Researcher: The target is an SLH domain-containing protein from an unclassified Nostoc, possibly just one domain of it.

Target sequence: MVIHWAEPFIQALARMDLTHAFANGSYQPDKPMTRAQYAALVAIAFNPFPKIPAPDFTDVPKDFWAYSPIQIAASGGFVGGFSDRTFRPDQSVQRLQVIVSLVNGLGLPAVDRDVLEVYSDRHTIPDYARTAVATATQRGIVVNYPDPKVLAPLRLATRAEVAAMVYQALVAIGQTSAIKSVYVGLHSRS

Starting 66-residue minibinder: MKRLKDDDGREFSSQAELEAFARKLFARALRALMQGDDEGAEYYWSRLQEFREELPEDFPILRRRQ

The predicted pose of the binder on its target:
């Protein structure tokens, strides 16, 4: 049985040994995560205080299962809507969206963009997001598999990748212990 | 008054027990998500939302063990 590269992050985030949970081949850590699922995860993982009034999204009715977590994550600054006032709860999240979300929601201070030189595909980072990606990289939040030097910002994030980056964000704010992993960017190099 | 209950229909005897159960619900939601069981994950997220209103605003899901 091959252990998934993200298993240490997933097990630490869940505080449980998941090895036997997936012995029957039910494990799908590489499946995309929807924006609603992401909002639910960060609302619980960070329990954020409201920074802004929760937006009224035209496509998130009050009886939608994720209405409340979307309100919590949005008011906490972790997620936002699109210019047409939609949230798009069933759309899959991109890796860049997760990275920007964690930096903004946690209010992490901007850093110099020089750290982006570690990424071979740094030219694919939209200009508006370069500072947030630099901040996340410096704080050890960005997790890249299989190559730590390939950010792939516009690719859909897998559920495993989201779990790993959420875990690393909790480490960055002092809520849990670091995990040794070659897939955490170049933060740990000295 | 709404009373939160564990898997056996029992009320919690302390805030610590309630918080421990909320962390179990989080683990179950994450497990369901990693299994591709979206209906299961949605169920556990909904249960967690009930608990969140009864938890302090500073309830960190991953508190460092002493």
């Amino acid at each position: 049985m091959v252990i998934h590269w993200a298993e240490p992050f997933i097990q630490a985030l869940a505080r449980m040994d998941l090895t036997h949970a997936f012995a029957n081949g039910s494990y799908q850590p590489d499946k995309p995560m929807t924006r609603a699922q992401y909002a639910a995860l960060v609302a619980i993982a960070f329990n954020p205080f409201p920074k802004i009034p929760a937006p009224d999204f035209t496509d998130v009715p009050k009886d939608f299962w994720a209405y409340s977590p979307i309100q919590i994550a949005a008011s906490g600054g972790f997620v936002g809507g699109f210019s047409d006032r939609t949230f798009r709860p069933d759309q899959s999240v991109q890796r860049l969206q997760v990275i920007v979300s964690l930096v903004n929601g946690l209010g992490l201070p901007a850093v110099d963009r020089d750290v982006l030189e570690v990424y071979s595909d740094r030219h694919t980072i939209p200009d508006y997001a370069r500072t947030a990606v630099a901040t996340a990289t410096q704080r050890g939040i960005v997790v890249n598999y299989p190559d730590p030097k390939v950010l792939a910002p516009l690719r859909l994030a897998t559920r495993a990748e989201v779990a790993a980056m959420v875990y690393q964000a909790l480490v960055a704010i002092g809520q849990t212990s670091a995990i040794k992993s070659v897939y955490v960017g170049l933060h740990s190099r000295s | 008054m709404k009373r939160l209950k564990d898997d056996d229909g029992r009320e919690f005897s302390s805030q610590a027990e309630l918080e421990a159960f909320a962390r179990k619900l989080f683990a179950r939601a994450l497990r369901a998500l990693m299994q591709g069981d979206d209906e299961g994950a949605e169920y556990y997220w909904s249960r967690l939302q009930e608990f969140r209103e009864e938890l302090p605003e500073d309830f960190p899901i991953l508190r460092r063990r002493q």

Where does it sit?

Modeller: Two binder helices and a trailing loop cover a largely hydrophobic target surface including Leu13, Leu41 and Ile44, bordered by Lys31, Arg159 and Asn47. Every structure and outcome here is predicted by a model, with no binding measured. Each variant mutates the template, the best binder so far.

Researcher: Do alanine 27 to glutamine, glutamine 35 to methionine, aspartate 38 to proline and arginine 65 to lysine leave binding unchanged?

Modeller: No, predicted binding falls sharply, with no reliable pose. Proline cannot replace Asp38's salt bridges to target Lys31 and Arg159 and may distort the second helix, though any of the four could contribute.

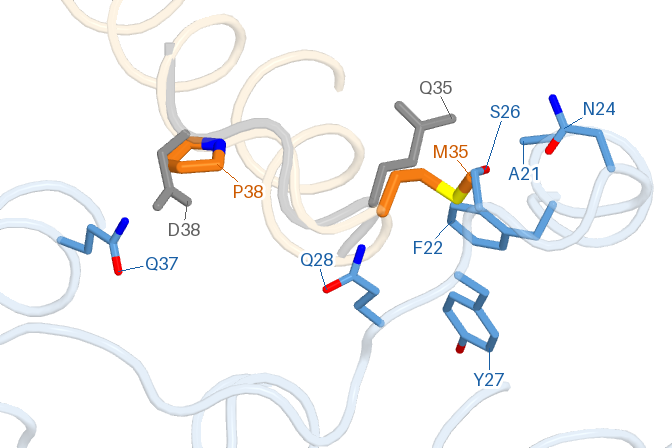
Methionine 35 and proline 38 overlaid near target Phe22, Gln28 and Gln37, with old side chains gray, new ones orange and target residues blue. Throughout, dashed lines are the polar contacts of just the one model drawn; only those that persist from model to model count as bonds in the text.

Researcher: What is expected from glutamate 42 to arginine, tryptophan 45 to arginine, leucine 62 to tyrosine and arginine 65 to leucine?

Modeller: Binding is likely much impaired, and the placement is uncertain. Trp45 lay against target Ala40, Leu41 and Trp65, a greasy patch that plausibly resists arginine's charge.

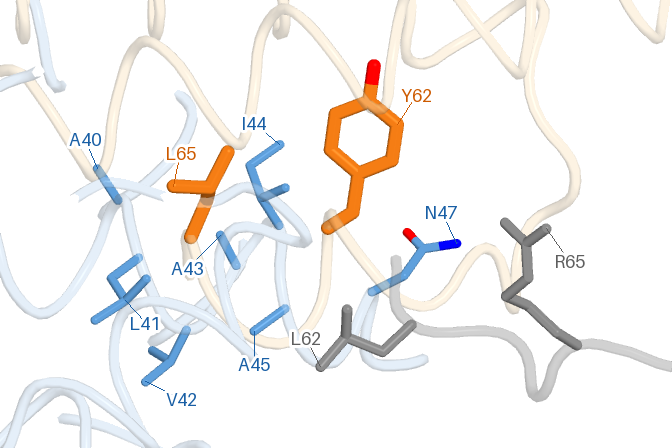
Tyrosine 62 and leucine 65 overlaid near target Ile44, Ala45 and Asn47.

Researcher: Does leucine 62 to phenylalanine favour binding or disfavour it?

Modeller: The prediction favours it, so Phe62 enters the template. This loop residue keeps target Arg15 and Leu170 but leaves Leu13 and Tyr167. A flat ring may fit better there, although the contacts don't explain the gain.

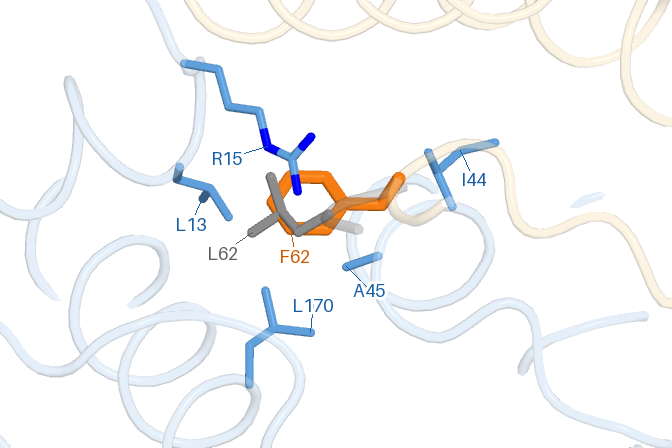
Phenylalanine 62 with target Leu13, Arg15 and Leu170.

Researcher: Is affinity gained or lost with methionine 34 to isoleucine and phenylalanine 62 to isoleucine?

Modeller: Much predicted affinity is lost, and no pose is convincing. Met34 nestled among target Ile10, Tyr27, Pro29 and Arg159, with a backbone hydrogen bond to Gln28. Shorter, branched isoleucine may fit poorly there, but losing the Phe62 ring could also matter.

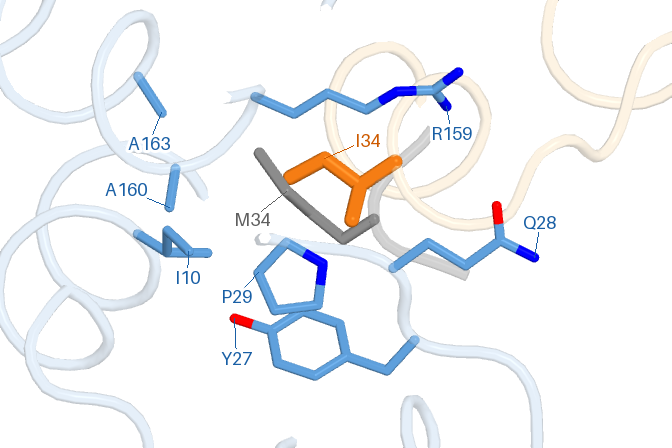
Isoleucine 34 with target Ile10, Tyr27, Pro29 and Arg159.

Researcher: How would you describe the impact of leucine 33 to glycine, glutamine 35 to leucine, glycine 36 to glutamine and tryptophan 45 to aspartate?

Modeller: Strongly negative, most likely, with no dependable pose. Glycine removes the side chain that met target Met33, Gln37 and Arg159, while aspartate brings charge to Trp45's hydrophobic patch. Either could hurt.

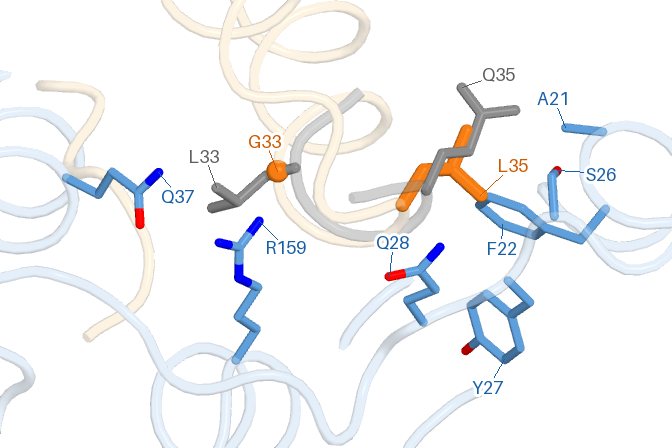
Leucine 35 and glycine 33 overlaid near target Phe22, Gln37 and Arg159.

Researcher: Are alanine 27 to asparagine, arginine 31 to isoleucine, leucine 33 to glutamine and glycine 36 to aspartate bad news?

Modeller: Yes, predicted binding suffers, and the binder shifts. Residue 31 trades target Ala21 and Phe22 for Leu18, Thr19 and His20, while Gln33 reaches target Trp65. Asp36 forms salt bridges with target Lys31 and Arg159, apparently without compensating.

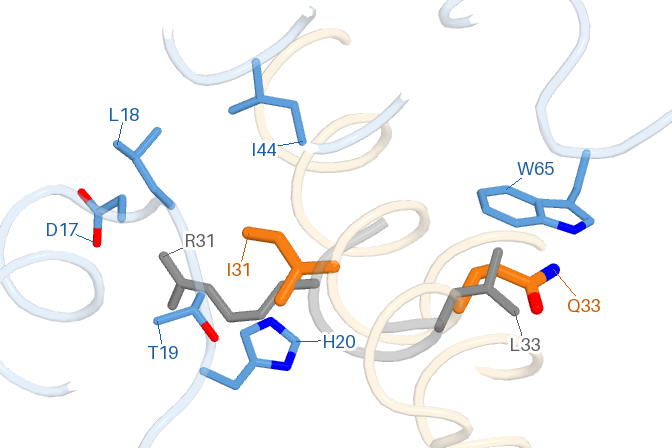
Isoleucine 31 and glutamine 33 with target Leu18, His20 and Trp65.

Researcher: Does binding stay the same with tryptophan 45 to phenylalanine and proline 60 to serine?

Modeller: No, predicted binding goes up, and both are kept. Phe45 retains target Ala40, Leu41 and Trp65, so a smaller ring seems sufficient. Ser60 hydrogen-bonds to target Gln175, whereas proline only grazed Asn47. Their contributions can't be separated.

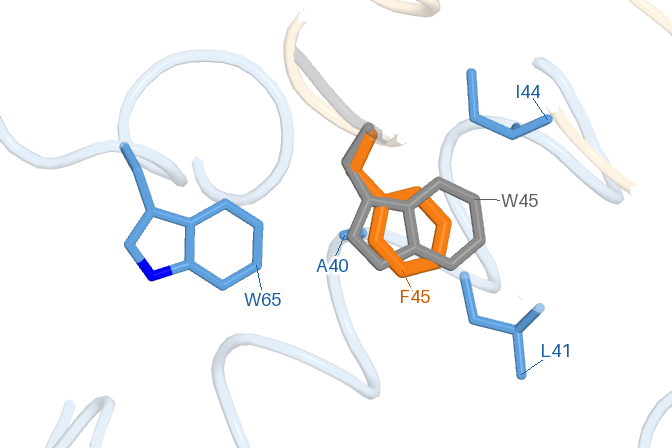
Phenylalanine 45 with target Ala40, Leu41, Ile44 and Trp65.

Researcher: Give the expected outcome of phenylalanine 26 to tyrosine, leucine 33 to glycine, glutamate 42 to serine and phenylalanine 45 to tyrosine.

Modeller: Likely far weaker than the template, in a different pose. Residue 26 leaves target Leu13, Leu41 and Ile44, Ser42 loses target Trp65, and Tyr45 moves toward target Asp63 and Phe64. Burying hydroxyls in the original patches may be costly, though four mutations blur the cause.

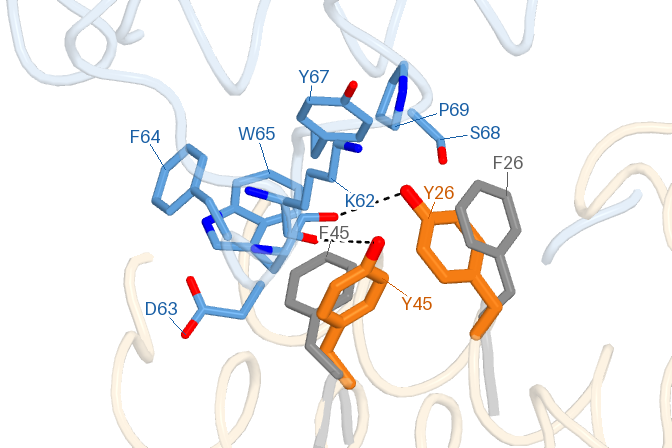
Tyrosines 45 and 26 with target Phe64, Trp65 and Ser68.

Researcher: Is glutamine 35 to glutamate favourable or unfavourable?

Modeller: Neither, the prediction suggests, so glutamine stays. It touched target Phe22 and Ser26 and hydrogen-bonded to Ala21 and Gln28, while glutamate only brushes Tyr27 and Gln28. Those contacts seem dispensable.

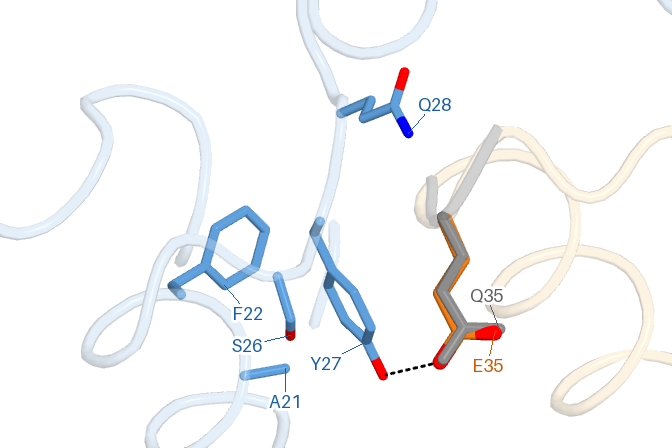
Glutamate 35 with target Phe22, Tyr27 and Gln28.

Researcher: What happens to affinity with alanine 27 to glycine, leucine 30 to isoleucine, arginine 52 to tyrosine and glutamate 57 to proline?

Modeller: It gains predicted affinity, and all four join the template. Arg52 contacted target Asn47 and Ile72; Tyr52 lies against Ile44 and Asn47 and hydrogen-bonds to Ile44's backbone, plausibly suiting this partly polar edge. Pro57 preserves a backbone bond to target Asn47 and may stiffen the loop. Ile30 keeps target Leu13 and Ala14, while Gly27 loosens contact with Ala14 and Met16. No mutation earns sole credit.

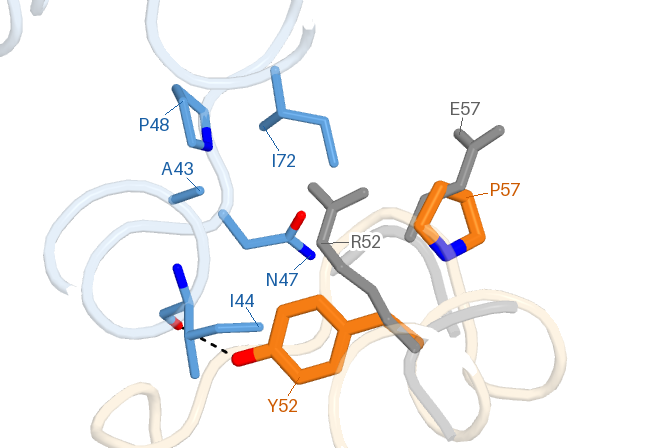
Tyrosine 52 and proline 57 with target Ile44 and Asn47.

Researcher: What impact do arginine 23 to lysine, arginine 28 to phenylalanine, leucine 33 to glutamine and glutamate 42 to methionine have?

Modeller: Very negative, most likely. Phe28 gains target Met16, but Gln33 no longer rests on target Gln37. Met42 keeps target Trp65 while the binder's Phe45 loses it. These modest shifts don't fully explain the drop.

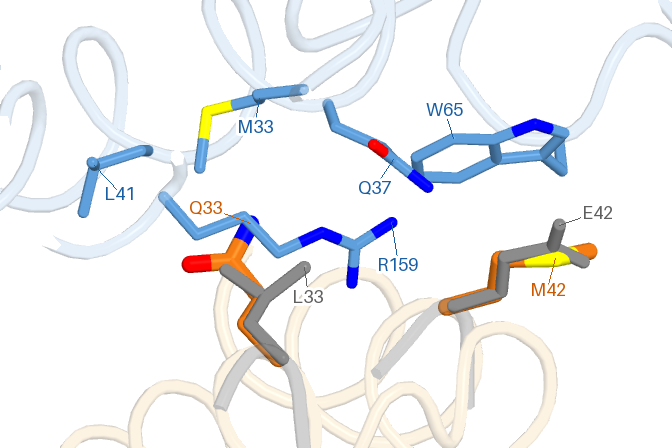
Glutamine 33 and methionine 42 with target Gln37, Trp65 and Arg159.

Researcher: Is isoleucine 30 to valine bad news?

Modeller: No, it is predicted to be neutral, and the template stands. Valine still meets target Leu13 and Ala14, so a smaller aliphatic side chain seems adequate.

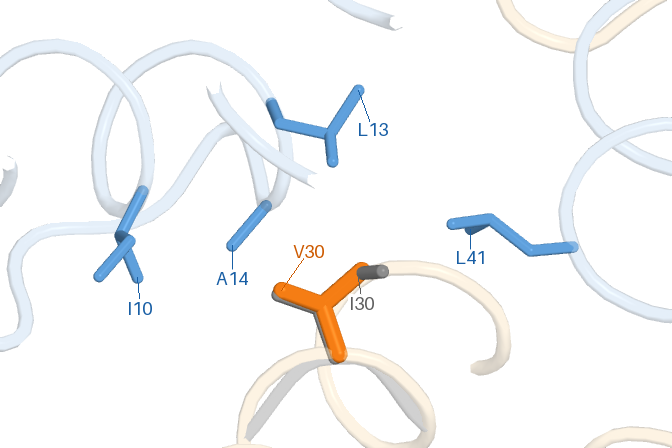
Valine 30 with target Leu13 and Ala14.

Researcher: Do aspartate 38 to serine, aspartate 58 to tryptophan, phenylalanine 59 to histidine and serine 60 to aspartate leave binding as it is?

Modeller: No, computed binding drops steeply. Ser38 loses the salt bridges to target Lys31 and Arg159 and the hydrogen bond to Gln37. Binder residues 57 and 59 also lose their backbone bonds to target Asn47, so both ends of the interface may share the blame.

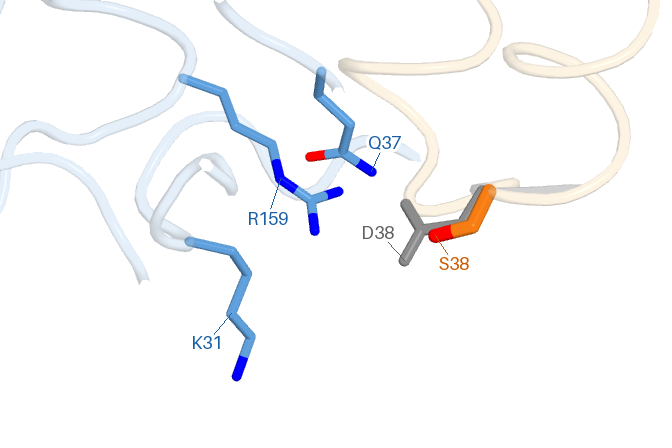
Serine 38 with target Lys31, Gln37 and Arg159.

Researcher: What do you expect from isoleucine 61 to tryptophan?

Modeller: Likely impaired binding relative to the template. Tryptophan keeps target Ile44 and adds Ala45 and hydrogen bonds, including one to Arg15. Yet the binder's Pro57 and Phe59 release target Asn47, suggesting that the bulk displaces the loop.

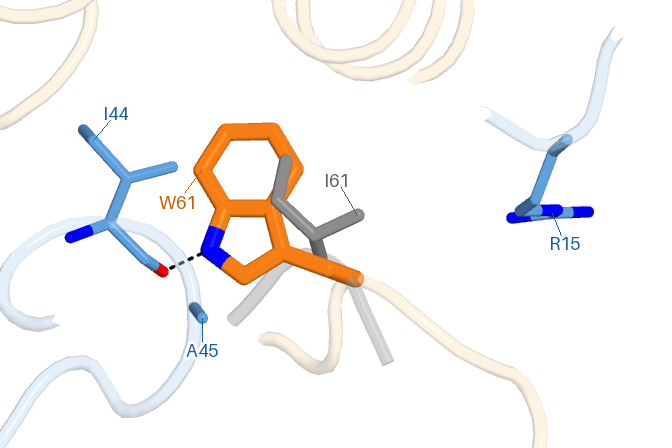
Tryptophan 61 with target Arg15, Ile44 and Ala45.

Researcher: Does glycine 36 to asparagine favour binding?

Modeller: It appears neutral in the model and isn't kept. Glycine made little contact, whereas asparagine touches target Gln28 and hydrogen-bonds to Arg159. The binder's Asp38 loses its bridge to target Lys31, perhaps cancelling the benefit.

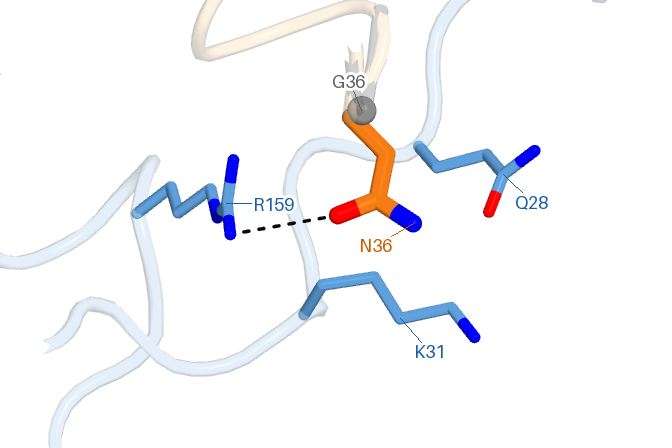
Asparagine 36 with target Gln28, Lys31 and Arg159.

Researcher: Does phenylalanine 59 to leucine gain or lose affinity?

Modeller: It loses predicted affinity. Binder residues 57 and 59 give up their backbone bonds to target Asn47, and Tyr52 loses its hydrogen bond to target Ile44. Since Phe59 bound through its backbone, its ring may help by shaping the loop.

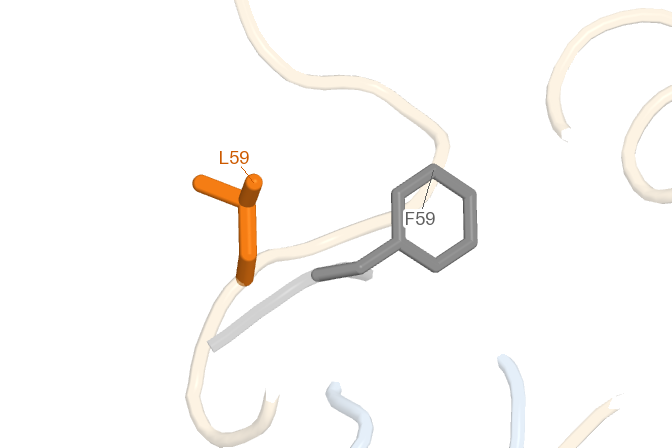
Leucine 59 overlaid on the earlier phenylalanine, with no target residue near enough to draw.

Researcher: Which design is best overall?

Modeller: The template carrying Gly27, Ile30, Phe45, Tyr52, Pro57, Ser60 and Phe62. Its modelled interface is confident, and it is predicted to bind far better than the start.

Final sequence: MKRLKDDDGREFSSQAELEAFARKLFGRAIRALMQGDDEGAEYYFSRLQEFYEELPPDFSIFRRRQ

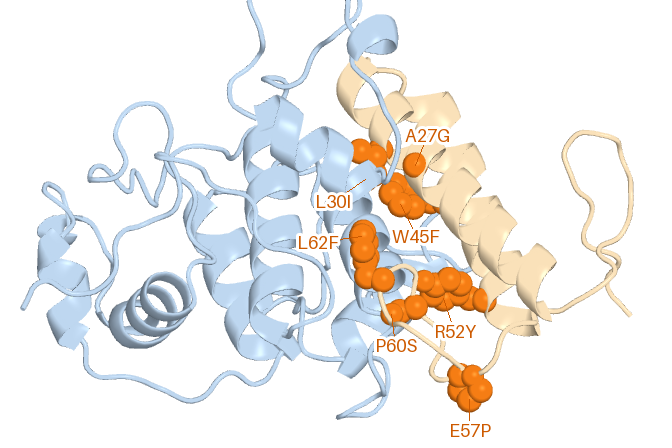
The final complex, with the target pale blue, the binder pale orange and mutated side chains as orange spheres.

Researcher: What does this target want from a binder?

Modeller: The predictions favour a hydrophobic core, with binder Phe26 and Phe45 over target Leu41 and Ile44, and isoleucine or valine at 30 against target Leu13. At one end, they favour binder Leu33, Met34 and an acidic Asp38 facing target Lys31 and Arg159. At the other, they favour Tyr52, a loop whose backbone bonds to target Asn47, and Phe62 against target Arg15 and Leu170. Binder positions 35 and 36 tolerate the polar swaps tried alone.

Avoid tryptophan at 61 and leucine at 59. Charge at 45, hydroxyls on the core rings and replacements at 33, 34 or 38 also look risky, though that evidence comes only from combined mutations.